The target was the Mis18 domain of protein Mis18-alpha from Otolemur garnettii.

Target sequence: PLVFLCSGCRRPLGDSLSWVTNQEDTNCILLRSVSCNVSVDKEQKLSKREKENGCILETLYCAGCSLNLGYVYRCTPRDLDSKRDLFCLSVEAIESYIL

Starting nanobody, numbered sequentially along the chain: QWQLVESGGGLVQAGGSLRLSCTASGFTYSIYRMGWYRQTAGNEREWVAFILDFGLTFYADSVKGRFTISRDNAKNTVYLQMNSLKPEDTAVYYCAARAGGRRELSWGQGTPVTVSS

Here is the predicted structure of the unmutated complex.
Amino acid sequence: PLVFLCSGCRRPLGDSLSWVTNQEDTNCILLRSVSCNVSVDKEQKLSKREKENGCILETLYCAGCSLNLGYVYRCTPRDLDSKRDLFCLSVEAIESYIL
Amino acid sequence: QWQLVESGGGLVQAGGSLRLSCTASGFTYSIYRMGWYRQTAGNEREWVAFILDFGLTFYADSVKGRFTISRDNAKNTVYLQMNSLKPEDTAVYYCAARAGGRRELSWGQGTPVTVSS
Repeated sequence: PLVFLCSGCRRPLGDSLSWVTNQEDTNCILLRSVSCNVSVDKEQKLSKREKENGCILETLYCAGCSLNLGYVYRCTPRDLDSKRDLFCLSVEAIESYIL
Repeated sequence: QWQLVESGGGLVQAGGSLRLSCTASGFTYSIYRMGWYRQTAGNEREWVAFILDFGLTFYADSVKGRFTISRDNAKNTVYLQMNSLKPEDTAVYYCAARAGGRRELSWGQGTPVTVSS
């Protein structure tokens, strides 16, 4: 299994047991759950992506170093229900560690 | 001191194939991400494809289905197999890598690819 680490401070953010899929057009991985090192900014934002019209997002930050990690899907239209409450971690913001 | 050494560029007719290679050396930590960007004159450098150290691959829409990225972690080498080449693929192709502990990409010198019609 893999552990995903913050690229800024290397705190563990999640692991491959929670890994659902990847999202190529945003260069991220989607996880079912994350560690307590991931903080959520409760200010909600509308997705700007055409494919995600109607999605509401909350921004993710590293609790240790404040690096922007991506976002979590909070509200989704019916055809995107599979994404609701999934954590989208940018592959640019993370590193991997193999157990 | 790190190095990224690219090879495999050249001139090819439309519909043809090329395979680019890039070998990384001198990095203190393992290399998390390796990949390729390309640039034409007067334009911004464009992302093409990258691969993470655990094998996950990402491709730009313009190359999906035609280009394949792979890596050999034992050799610190990334490959880009470019099939069904089109004249619009003409560019200088740059190897890019991000090692653990670093936030920014390291860049190769670039290898030119010309696809003639």

Every structure and every effect described here came from computational prediction, not from measurement.

## Round 1: S30P and G100M

The binder received S30P in CDR1 and G100M in CDR3, and ranked higher than the starting design. Position 30 made no lasting contact with the target as either serine or proline. G100 had only grazed the target's E95, whereas methionine packed against it. Glutamate has a short hydrocarbon stem beneath its charge, on which a flexible nonpolar side chain can rest. That packing may explain the gain, although proline could also have helped by stiffening CDR1. Both substitutions were carried forward.

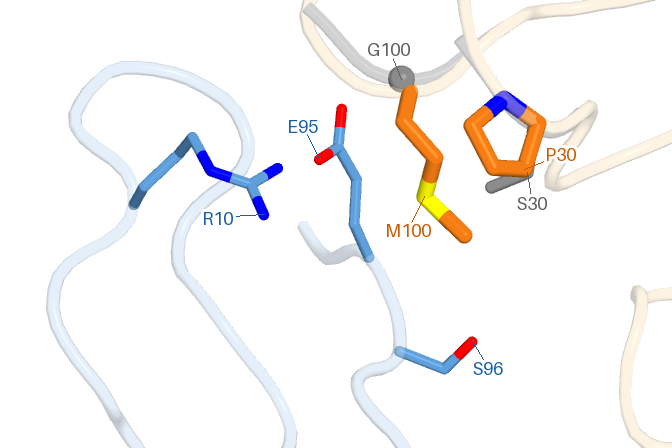
G100M and S30P are shown with target residues R10, E95 and S96, with old side chains in gray, new ones in orange and the target's in blue. These views use one predicted model apiece and draw its polar contacts as dashes; a bond that most other predictions lack is treated as absent in the text.

## Round 2: F58L and R103M

Combining F58L in CDR2 with R103M in CDR3 gave a design that ranked far lower than the best design so far. The binder's F58 had lain against target residues N22, E24, N27 and V91, while R103 only brushed the target's L67. The variant could not be placed reliably on the target, so its new contacts were unknown. Losing the broad aromatic face was the likelier cause, but neither substitution was tested alone. Both were dropped.

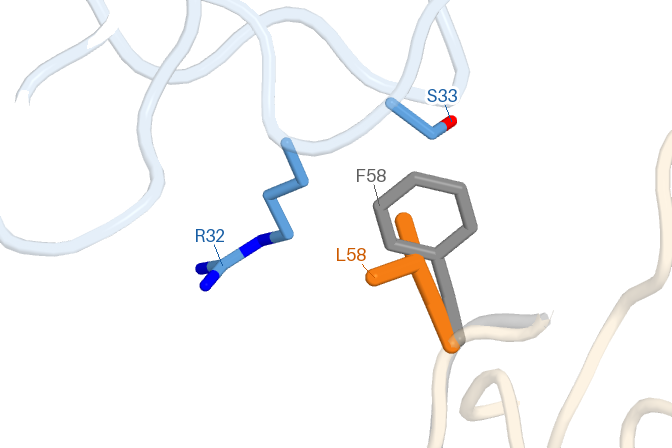
F58L is shown with target residues R32 and S33, with the old binder laid onto the new pose.

## Round 3: F50T and F58N

With F50T and F58N, both in CDR2, the design ranked far lower. The two phenylalanines had shared a patch of the target, each touching N27 and V91. Threonine and asparagine are smaller and more polar, and probably could not cover that valine as the rings had. No dependable binding arrangement emerged, and the phenylalanines stayed.

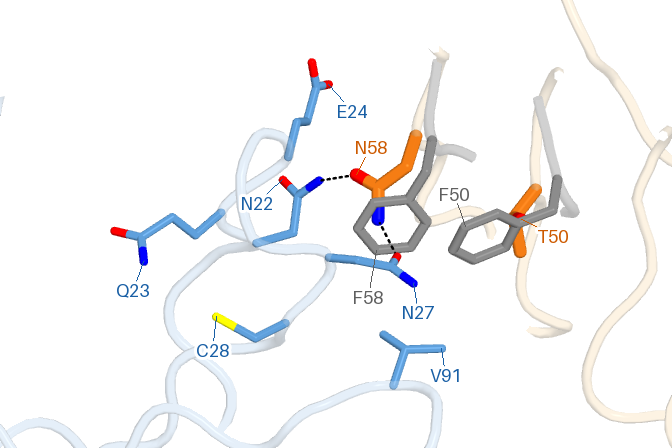
F58N and F50T appear with target residues N22, Q23, E24, N27, C28 and V91.

## Round 4: R33Y and M100P

Next came R33Y in CDR1 and M100P in CDR3, a pair that ranked far lower and was discarded. R33 had formed a salt bridge with the target's E92, and M100 had rested on the target's E95. Tyrosine carries no positive charge, while proline lacks methionine's reach and restricts the backbone. Either change could have mattered, and the predicted complex was too uncertain to separate them.

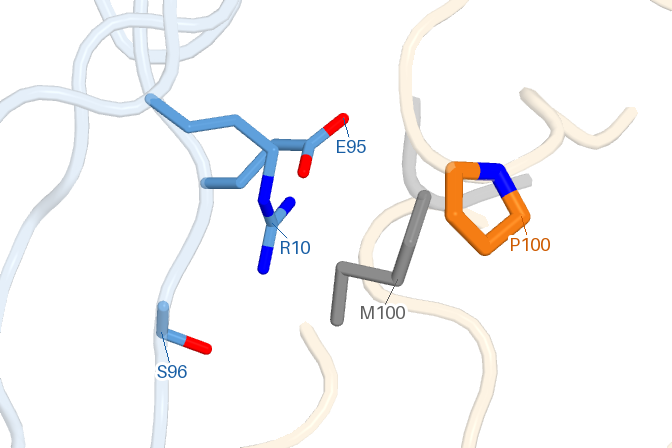
M100P is drawn with target residues R10, E95 and S96.

## Round 5: R33T and F58W

The variant carrying R33T and F58W ranked far lower than the best design so far. Threonine could not reproduce the salt bridge to the target's E92. Tryptophan kept position 58 aromatic, but its larger ring system may have fitted poorly among the target's N22, E24, N27 and V91. Without a trustworthy placement of the binder, this remained a guess. Neither substitution was kept.

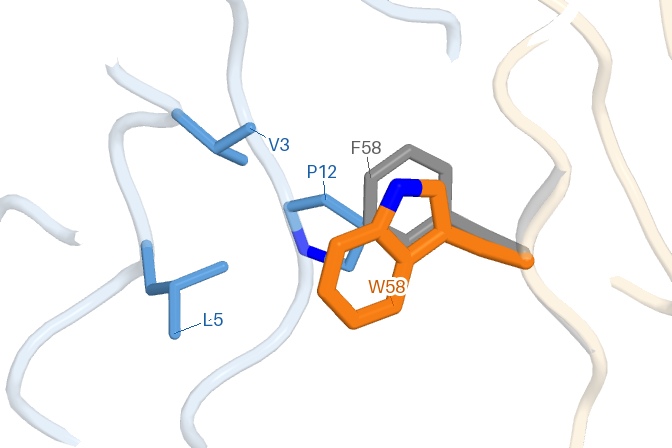
F58W is shown with target residues V3, L5 and P12, with the old binder superimposed on the new pose.

## Round 6: R33T, T57A and M100R

One substitution went into each CDR, namely R33T, T57A and M100R, and the result ranked far lower. Beforehand, R33 had paired with the target's E92, T57 had skimmed its N22 and E24, and M100 had packed on its E95. Arginine near a glutamate might look attractive, but opposite charges help only when geometry lets them meet. The binder found no convincing position, leaving the cause unresolved, and all three were set aside.

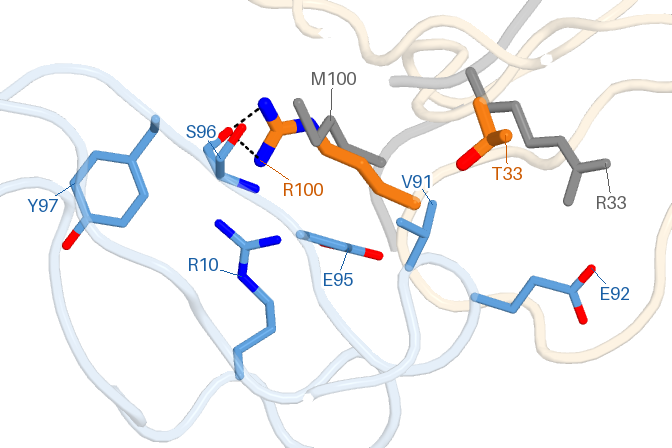
M100R and R33T appear with target residues R10, V91, E92, E95, S96 and Y97.

## Round 7: Y32F and L105K

After Y32F in CDR1 and L105K in CDR3, the design ranked higher. Y32 had hydrogen-bonded to the target backbone at V91 and I94. Phenylalanine gave up those bonds but still packed on the target's I94, E95 and S96, suggesting that the ring mattered more than the hydroxyl. L105 had made no consistent contact, whereas lysine formed a salt bridge with the target's E92.

Nearby, the binder's R98 moved a hydrogen bond from the target backbone at E92 to that at V91, and R103 gained packing on the target's G8. The new charge pair was a plausible benefit, but credit could not be divided between the substitutions. Both joined the best design so far.

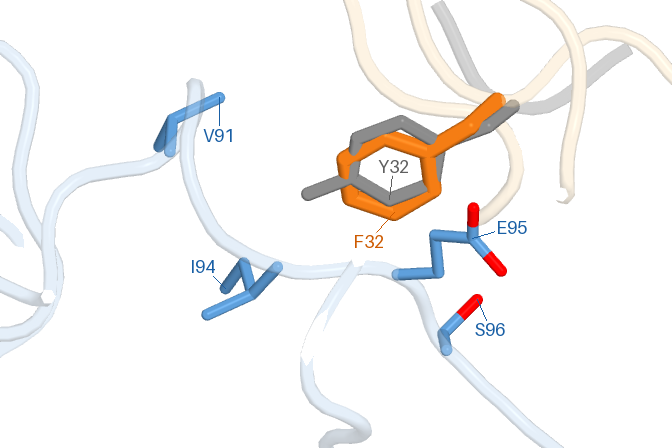
Y32F is drawn with target residues V91, I94, E95 and S96.

## Round 8: R33E and M100L

R33E together with M100L ranked lower. Leucine preserved the packing on the target's E95, but glutamate at position 33 lost the salt bridge to the target's E92 and only grazed its V91. The binder's R98 and K105 also lost their salt bridges, to E95 and E92 respectively. An added negative charge near this acidic stretch was probably unfavorable, and new contacts, including a hydrogen bond from the binder's T57 backbone to the target's N22, apparently did not compensate. The pair was not retained.

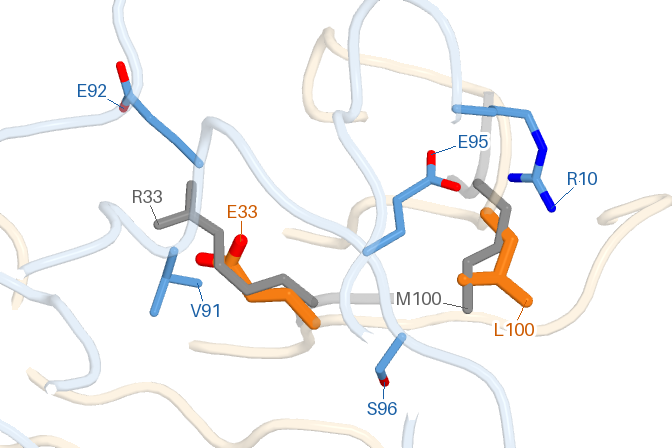
M100L and R33E are shown with target residues R10, V91, E92, E95 and S96.

## Round 9: R33T, D53S and A99P

A design with R33T, D53S in CDR2 and A99P in CDR3 ranked about level with the best design so far. T33 had no stable target contact, S53 reduced a hydrogen bond with the target's S96 to a light touch, and P99 skimmed the target's E95 as alanine had. The salt bridges from the binder's R33, R98 and K105 all disappeared, while its L56 gained packing on the target's I29. The contacts did not explain why these losses cost so little. Nothing was carried forward.

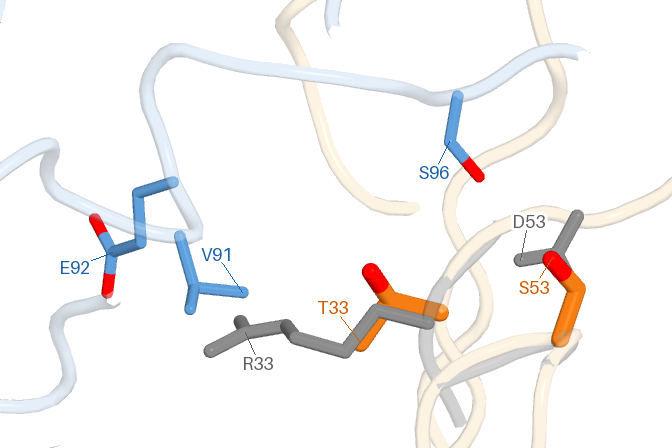
R33T and D53S appear with target residues V91, E92 and S96.

## Round 10: D53S and T57A

Pairing D53S with T57A in CDR2 left the design ranked far lower. D53 had hydrogen-bonded to the target's S96, and T57 had lightly touched its N22 and E24. The new complex was too uncertain to interpret, and the pair was rejected. Since D53S had been tolerated in round 9, losing the aspartate's bond seemed an incomplete explanation. The effect of a substitution can depend on what accompanies it.

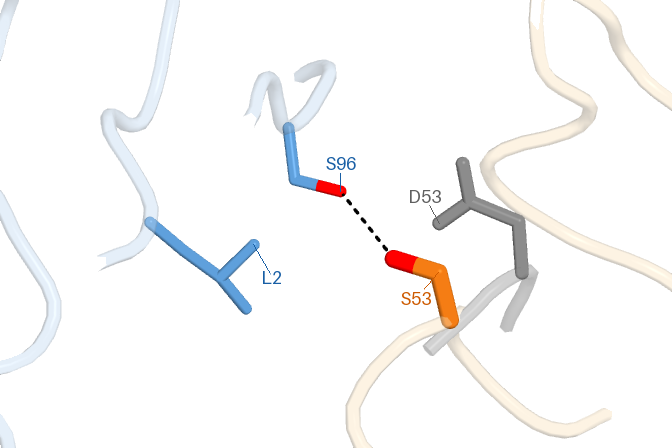
D53S is drawn with target residues L2 and S96.

## Round 11: R102E and R103H

The neighboring CDR3 substitutions R102E and R103H produced a design that ranked lower. R103 had packed on the target's S7, G8 and L67, but the shorter histidine only brushed S7 and G8. Position 102 went from grazing the target's S7 and E95 to grazing E95 alone. The binder also lost L52's packing on the target's V91 and K105's salt bridge to its E92. Reduced reach and a less positive loop beside acidic residues were both plausible causes, and the arginines stayed.

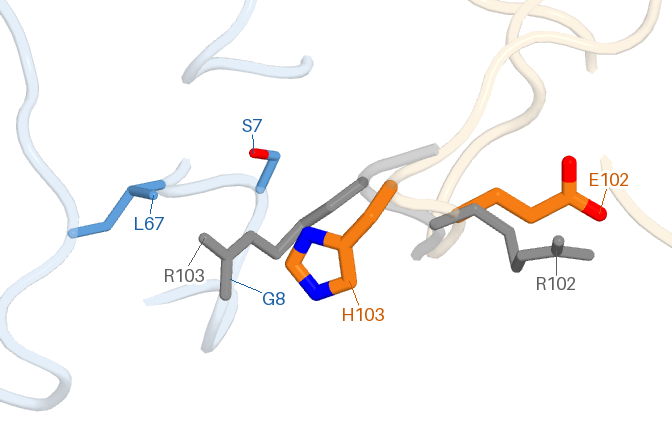
R103H and R102E are shown with target residues S7, G8 and L67.

## Round 12: Y29S and M100R

When Y29S in CDR1 was combined with M100R, the design ranked far lower. Position 29 made no regular target contact in either form. R100 hydrogen-bonded to the target backbone at S96 instead of packing on E95. Meanwhile, the binder's F50 lost its packing on the target's N27 and V91, and R103 no longer packed on its G8. Arginine may have shifted the binder, or losing the tyrosine may have altered the shape of CDR1. Both substitutions were dropped.

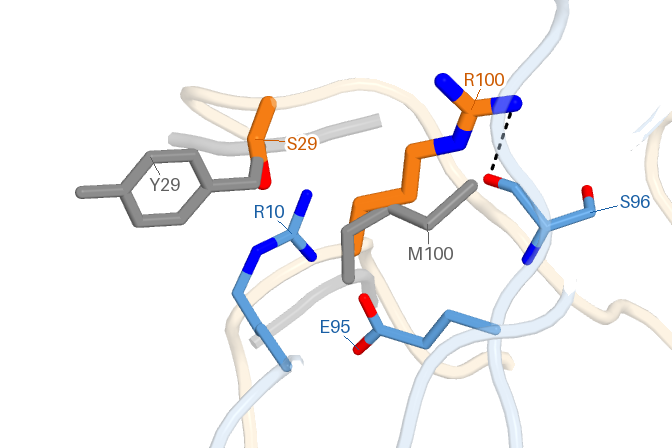
M100R and Y29S appear with target residues R10, E95 and S96.

## Round 13: F54Q and G101N

F54Q in CDR2 and G101N in CDR3 together ranked far lower. F54 had nestled against the target's L2, F4, W19 and S96, a largely hydrophobic patch that would be expected to suit glutamine poorly. G101 had bonded to the target's E95 through its own backbone, and adding a side chain might have disturbed that geometry. No reliable complex was predicted to distinguish these possibilities, and neither change was kept.

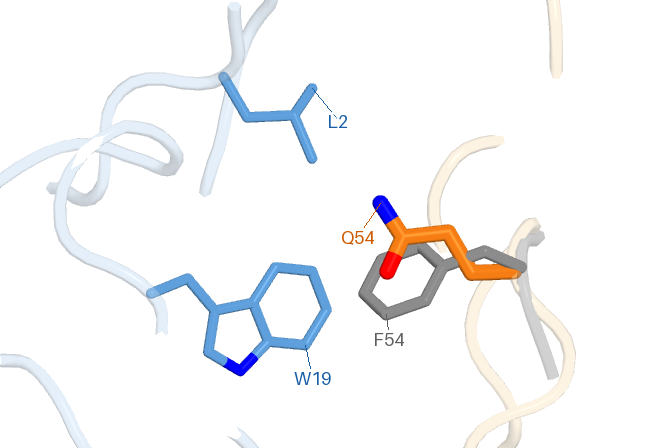
F54Q is shown with target residues L2 and W19, with the old binder overlaid on the new pose.

## Round 14: R33T, T57A and A99P

With R33T, T57A and A99P, the design ranked higher than the best design so far, and all three were kept. T33 gave up the salt bridge to the target's E92 and just touched its V91, but the binder's K105 still paired with E92. Positions 57 and 99 retained their glancing contacts, and R103 lost its packing on the target's G8.

These contacts did not account for the improvement, although proline may have steadied CDR3 in a useful shape. The result did show that R33 was dispensable in this setting, and that R33T and T57A, both present in round 6, were not harmful in every combination.

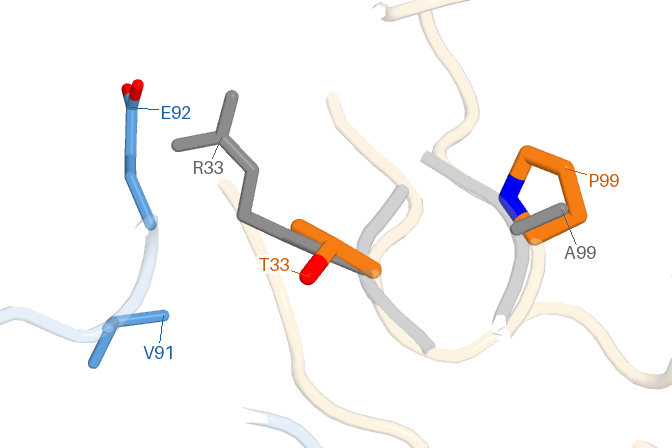
R33T and A99P are drawn with target residues V91 and E92.

## The final design

The overall best design came from round 14 and carried S30P, Y32F, R33T, T57A, A99P, G100M and L105K. It ranked far higher than the start, and its interface was predicted with moderate confidence.

Final sequence: QWQLVESGGGLVQAGGSLRLSCTASGFTYPIFTMGWYRQTAGNEREWVAFILDFGLAFYADSVKGRFTISRDNAKNTVYLQMNSLKPEDTAVYYCAARPMGRREKSWGQGTPVTVSS

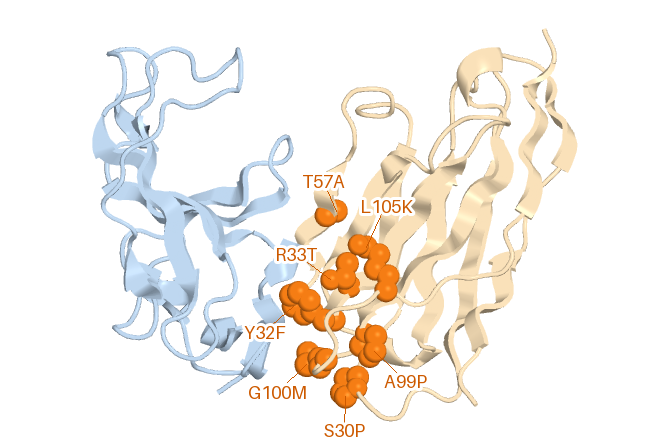
The whole final complex is shown with the target in pale blue, the binder in pale orange and the side chains that differ from the start as orange spheres.

The predictions favored a binder built around aromatic packing: F32 on the target's I94 to S96 strand, F54 against its L2, F4 and W19, and F50 and F58 over its N27 and V91. The binder's L52 and L56 added nonpolar cover, and methionine at position 100 rested on the target's E95. Around these lay polar contacts, from binder to target: D53 to S96, R98 to the backbone of V91 and I94, the G101 backbone to E95, and R103 to S7. Lysines at binder positions 64 and 105 met the target's E24 and E92.

Because substitutions always came in groups, the warnings applied to combinations. The predictions disfavored those that replaced the binder's F50, F54 or F58, put arginine or proline at position 100, or brought glutamate to position 33 or 102, near the target's acidic E92 and E95.